# Designing a minibinder against DNA polymerase III subunit beta

The target is DNA polymerase III subunit beta from *Desulforamulus profundi*.

Target sequence: MVKTNVVKKDINKIIQALQQKNIRVNYIVLYGSHAKEKAEKDSDIDIAVISPDFGQDPLNDSKLVYKSIFTLDIEPNFDVKTYSPEEFEKSDHFLCKK

Starting binder: QEEEEEEEELKLEFIVVVGSDEGGEEGEPYFAEFYYDPNLSYEENIARFRRLMRRAVEESGDPELKAILAKLLREFKAFLRQ

This is the structural model for those sequences.
């Protein structure tokens, strides 16, 4: 299980790094984790990053986020999905995906 | 008493972080956190979520957050019906 306090500090760093690249971050949603010991170590943390600057090149969008995470030397592994606000609003079942 | 290692046995369903860089100091992001409590009924957990939504919109000052949290509530209800 991933401890929430540690993740909040990491998320704040990610937001700042994206903003330095002129990516506006409207929301970040963390989801999908259950209380298991494996989630506290090398398991992925699912995040959705919602930005009005995303949506035109989804592969590049996710690479920008992953590049920022790698540069920050953050220990948890993140499984990143990027959305424009419109894409996020239209998405369904992102919490229930298997 | 509180020296016992706290296990996060409660399920982390989601955390919504509202990005903000307008603060004069550092622009602290707002965190809206929801954890499902399996010891409470479905209705009690839904009520807890609705209180979180109201508080988060009020405290963040972001009226658009309501739409985000409403979407999460709908997906959460669909998840729980199973």
């Amino acid at each position: 299980m991933v401890k929430t306090n540690v993740v909040k500090k990491d998320i704040n760093k990610i937001i700042q790094a994206l903003q330095q690249k002129n990516i506006r971050v409207n929301y970040i949603v963390l989801y999908g984790s259950h209380a298991k010991e494996k989630a506290e170590k090398d398991s992925d943390i699912d995040i959705a990053v919602i930005s009005p600057d995303f949506g035109q090149d989804p592969l590049n969008d996710s690479k920008l986020v992953y590049k920022s995470i790698f540069t920050l030397d953050i220990e948890p592994n993140f499984d990143v999905k990027t959305y424009s606000p419109e894409e996020f609003e239209k998405s369904d079942h992102f919490l229930c995906k298997k | 008493q509180e020296e016992e290692e706290e296990e996060e046995e409660l399920k982390l369903e989601f955390i919504v972080v509202v990005g903000s860089d307008e603060g004069g100091e550092e622009g602290e992001p707002y965190f809206a956190e929801f954890y499902y409590d399996p010891n409470l009924s479905y209705e009690e957990n839904i009520a807890r979520f609705r209180r979180l939504m109201r508080r988060a919109v009020e405290e963040s000052g972001d009226p658009e957050l309501k739409a985000i949290l409403a979407k999460l509530l709908r997906e959460f209800k669909a998840f729980l019906r199973q």

All structures and binding effects here are computed, not measured, and may be mistaken.

## The first strand and its preceding loop

What does E8A do in the binder's opening loop?

Prediction: The candidate ranks about the same. Neither glutamate nor alanine keeps a lasting contact with the target, so the starting binder remains the working design.

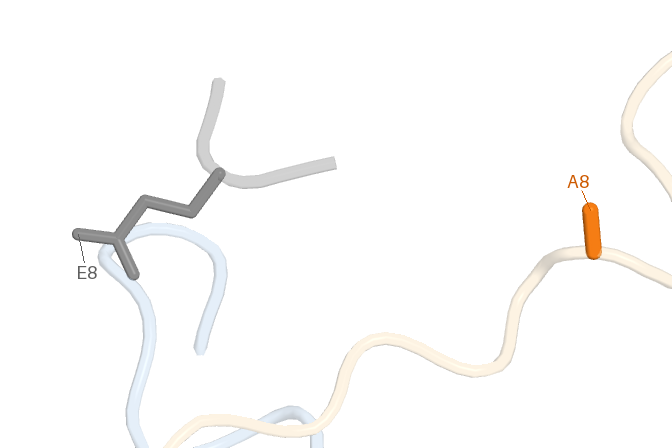
E8A, with the old side chain in gray and the new in orange; target residues, blue in the close-ups, are too distant to appear here. These views use one predicted model apiece and draw its polar contacts as dashes; a bond that most other predictions lack is treated as absent in the text.

How does E13L fare in the first strand?

Prediction: It ranks better and becomes the working design. Glutamate grazes target L30, Y31 and G32, and leucine only brushes L30 and Y31. Elsewhere, binder F14 replaces V16 against target V29, while binder F31 and K71 gain target I11 and E89, respectively. Leucine, which is hydrophobic and suits strands, may help seat its neighbors.

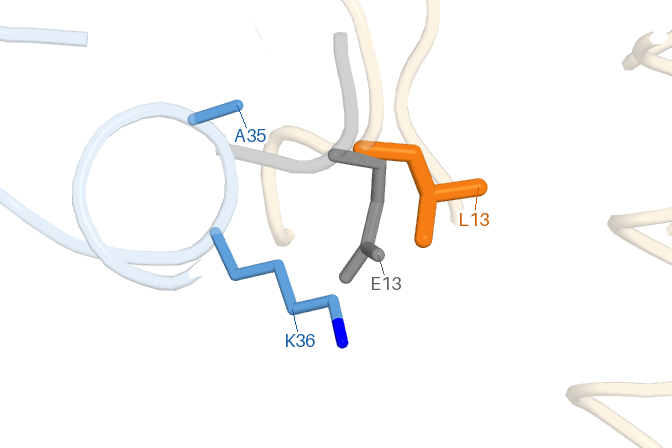
E13L with target A35 and K36.

What follows from I15V, farther along the strand?

Prediction: The ranking hardly moves, and isoleucine stays. Both residues lie against target L30 and form a backbone hydrogen bond with it, so the extra carbon seems dispensable.

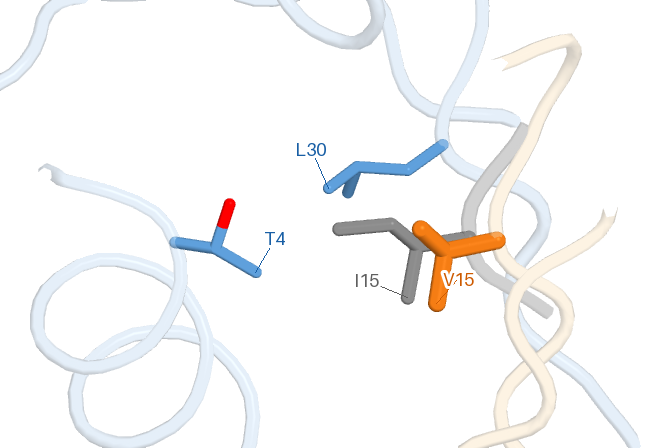
I15V with target T4 and L30.

## The second helix

What is the effect of E64L in the binder's second helix?

Prediction: The candidate comes out level and is set aside. Either side chain merely skims target Y27, probably too lightly for its chemistry to matter.

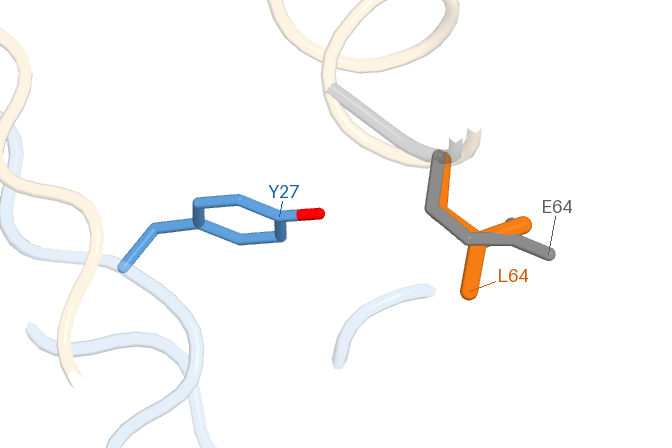
E64L with target Y27.

What happens with A78I, near the end of that helix?

Prediction: It ranks far worse and is dropped. Alanine lightly touches target H93, whereas isoleucine grazes C96 in a shifted pose. A side chain that branches close to the backbone may fit awkwardly here.

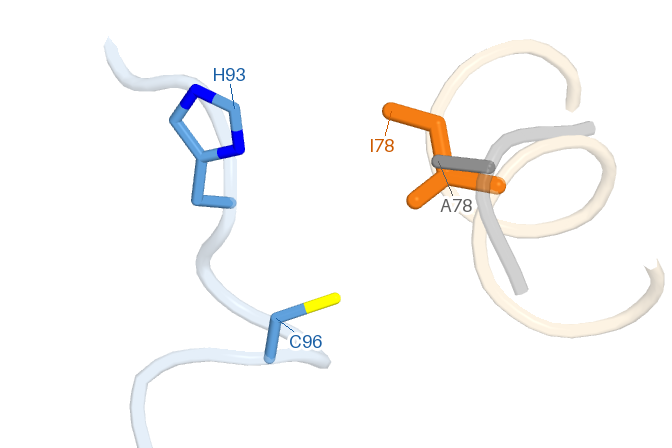
A78I with target H93 and C96.

How does E75D, one turn earlier, compare?

Prediction: It comes out ahead and joins the working design. Glutamate rests against target H93 and L95 and hydrogen bonds to the backbone of L95 and C96. Aspartate keeps the charge on a shorter side chain but only brushes H93 through C96 in this model. These contacts do not explain the gain.

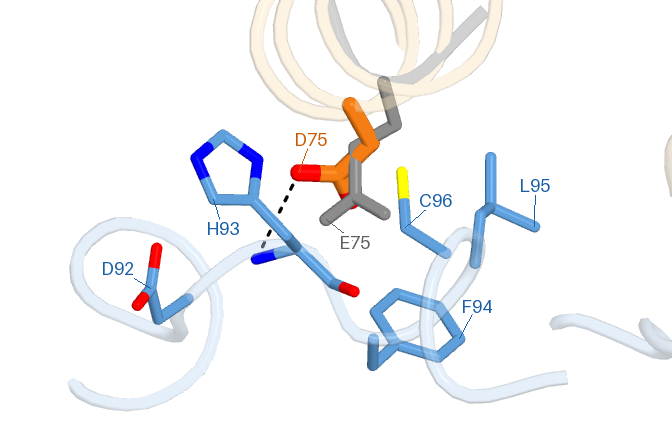
E75D with target D92, H93, F94, L95 and C96.

## The sheet and helix together

What does K11Y do in the binder's first strand?

Prediction: It is expected to hurt, so lysine stays. Neither residue engages the target consistently, which leaves the cause unclear.

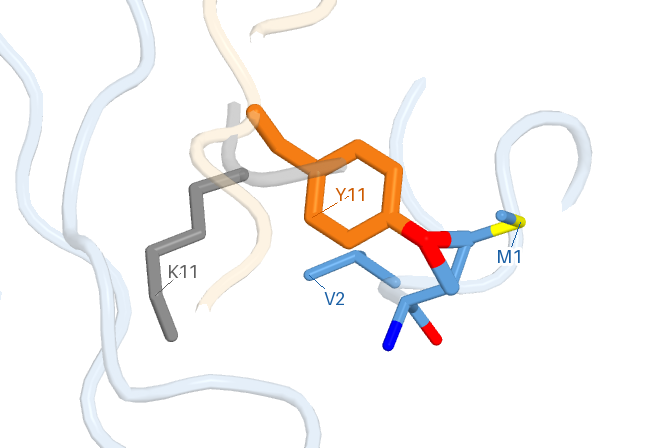
K11Y with target M1 and V2.

How do K71P and F76L fare together in the second helix?

Prediction: The pair ranks worse and is discarded. Proline retains lysine's contacts with target F88 and E89 but loses S91. Leucine grazes target L95, where phenylalanine had no lasting partner. Binder I68 gains target I50, but binder F14 loses V29 and L65 loses its backbone hydrogen bond to Y27. Proline may distort the helix, though neither mutation is tested alone.

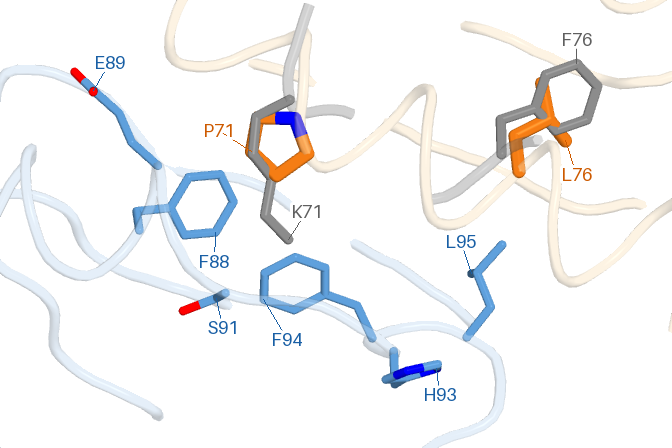
K71P and F76L with target F88, E89, S91, H93, F94 and L95.

What about V18Q in the first strand, combined with P29E in a loop?

Prediction: This candidate falls behind, and neither mutation is kept. Glutamine lies against target Y27 as valine did, but glutamate gives up proline's contacts with target N12 and I15. New contacts, including a backbone hydrogen bond from binder L13 to target G32, come with losses at target I11, I28 and Y27. Removing proline's nonpolar ring may be costly, but the two effects cannot be separated.

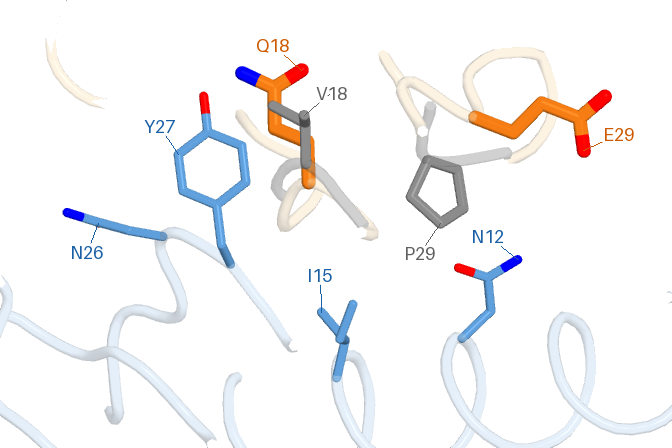
V18Q and P29E with target N12, I15, N26 and Y27.

What results from L65A, early in the second helix?

Prediction: It ranks far worse, so leucine remains. Leucine presses against target Y27 and hydrogen bonds to it through its own backbone, while alanine hardly reaches it. Contacts with target V29, I11 and N12 also go, despite gains at K8 and F94. Covering the tyrosine ring probably steadies the wider interface.

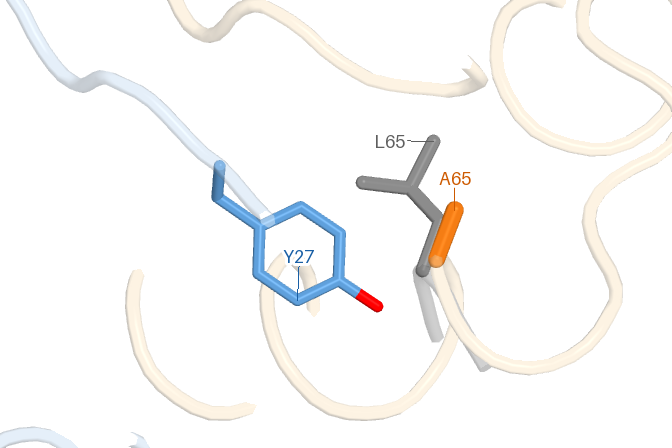
L65A with target Y27.

How does L72F, in the middle of that helix, turn out?

Prediction: It comes out far behind and is rejected. Leucine nestles against target V29 and F88, but with phenylalanine the binder cannot be placed reliably. The rigid ring may be too large for this hydrophobic site.

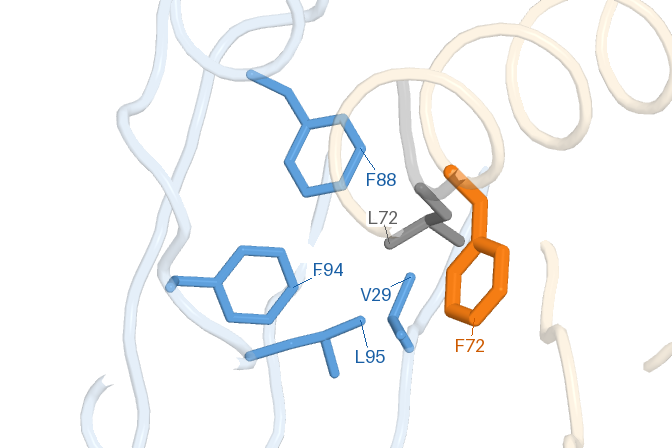
L72F laid onto the earlier pose, with target V29, F88, F94 and L95.

What does L13Q do back in the first strand?

Prediction: The candidate ranks worse, and leucine is retained. Both residues skim target L30 and Y31, and glutamine also grazes G32. Binder V16 regains target V29, but binder F14 loses V29 and Y31, and binder F31 loses I11. Since glutamate also trails leucine, hydrophobic character probably matters more here than simply removing a charge.

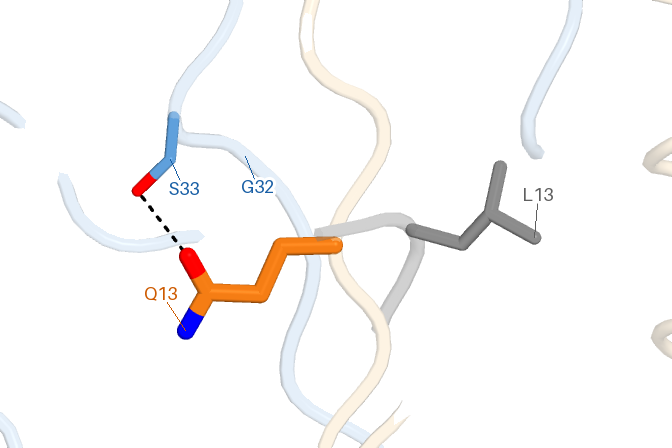
L13Q with target G32 and S33.

What is expected of F79L, late in the second helix?

Prediction: It is expected to hurt greatly and is dropped. Phenylalanine sits against target C96, which leucine scarcely touches. Binder F14 also loses target V29, and binder L72 loses F88. The broad ring seems to fill space that leucine cannot.

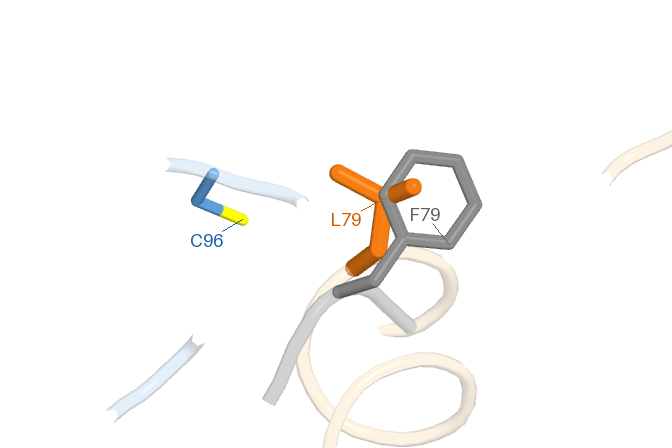
F79L with target C96.

How do G19Q in the first strand and A78R in the second helix fare together?

Prediction: They rank better, and both enter the working design. Glutamine keeps glycine's backbone hydrogen bond to target N26 and adds side-chain contact with target I15. Where alanine had no lasting contact, arginine lies along target F94 and hydrogen bonds to the backbone of D92. Binder I68 gains target I50, while binder K71 loses E89.

Arginine's flexible chain may reach along the surface in a way that isoleucine's branched one cannot. Still, neither mutation can be credited alone.

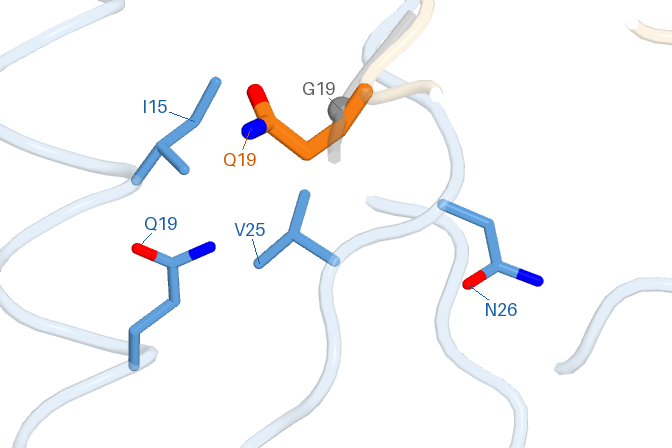
G19Q with target I15, Q19, V25 and N26.

## Along the first strand

What does I15V do in this updated binder?

Prediction: It again ranks about the same and is not adopted. Valine preserves both the packing and the backbone hydrogen bond with target L30.

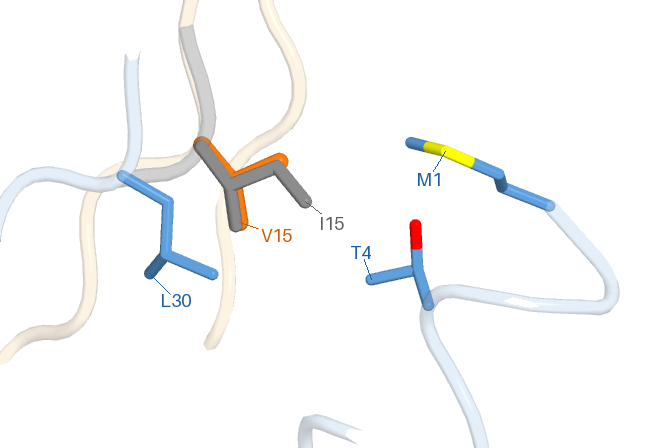
I15V with target M1, T4 and L30.

And how does K11Y fare in this setting?

Prediction: It comes out behind again, leaving the working design unchanged. Unlike lysine, tyrosine now contacts target A35 and K36. Binder E33 gains a salt bridge to target K8, and contacts appear at target E89 and K97, but binder D75 loses a hydrogen bond to the backbone of L95. Because tyrosine ranks worse with or without contacts of its own, the interface offers no clear explanation.

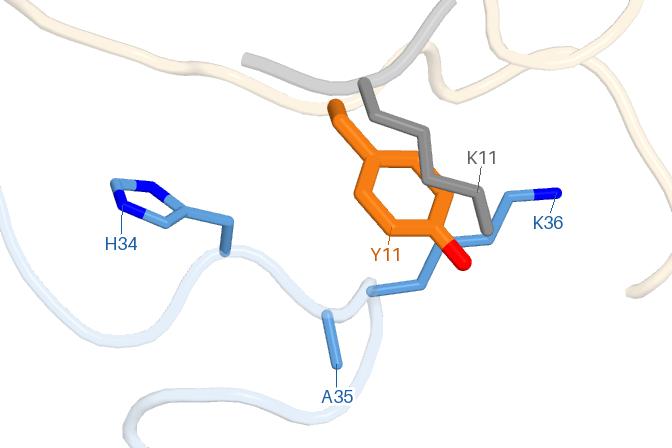
K11Y with target H34, A35 and K36.

## The complete interface

The best design carries E13L, G19Q, E75D and A78R. It ranks far better than the starting binder, and its interface is predicted with confidence.

Final binder: QEEEEEEEELKLLFIVVVQSDEGGEEGEPYFAEFYYDPNLSYEENIARFRRLMRRAVEESGDPELKAILAKLLRDFKRFLRQ

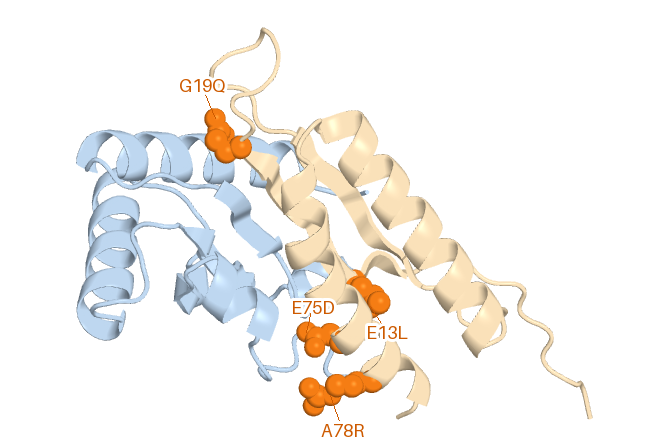
The final complex, with the target in pale blue, the binder in pale orange and the mutated side chains as orange spheres.

The predictions favor a binder strand that pairs with target N26, I28 and L30 through the backbones of binder Q19, V17 and I15. Nonpolar side chains support this pairing: binder F14 meets target V29, Y31, L95 and C96, while binder V17 and F31 cover target I11. Binder position 13 prefers leucine to glutamate or glutamine, and position 15 accepts isoleucine or valine.

On the binder's second helix, the predictions favor closely fitted hydrophobic residues: L65 against target Y27, L72 against V29 and F88, and F79 against F94, C96 and K98. Shrinking position 65 or 79, or enlarging 72, is expected to hurt greatly. Polar side chains suit the target's exposed loop backbone, with binder D75 bonding to L95 and binder R78 to D92, although R78 is supported only in combination with Q19.

The predictions also argue against binder Y11 and I78, and against the pairs K71P with F76L and V18Q with P29E. The substitutions tried at binder positions 8 and 64 make little predicted difference.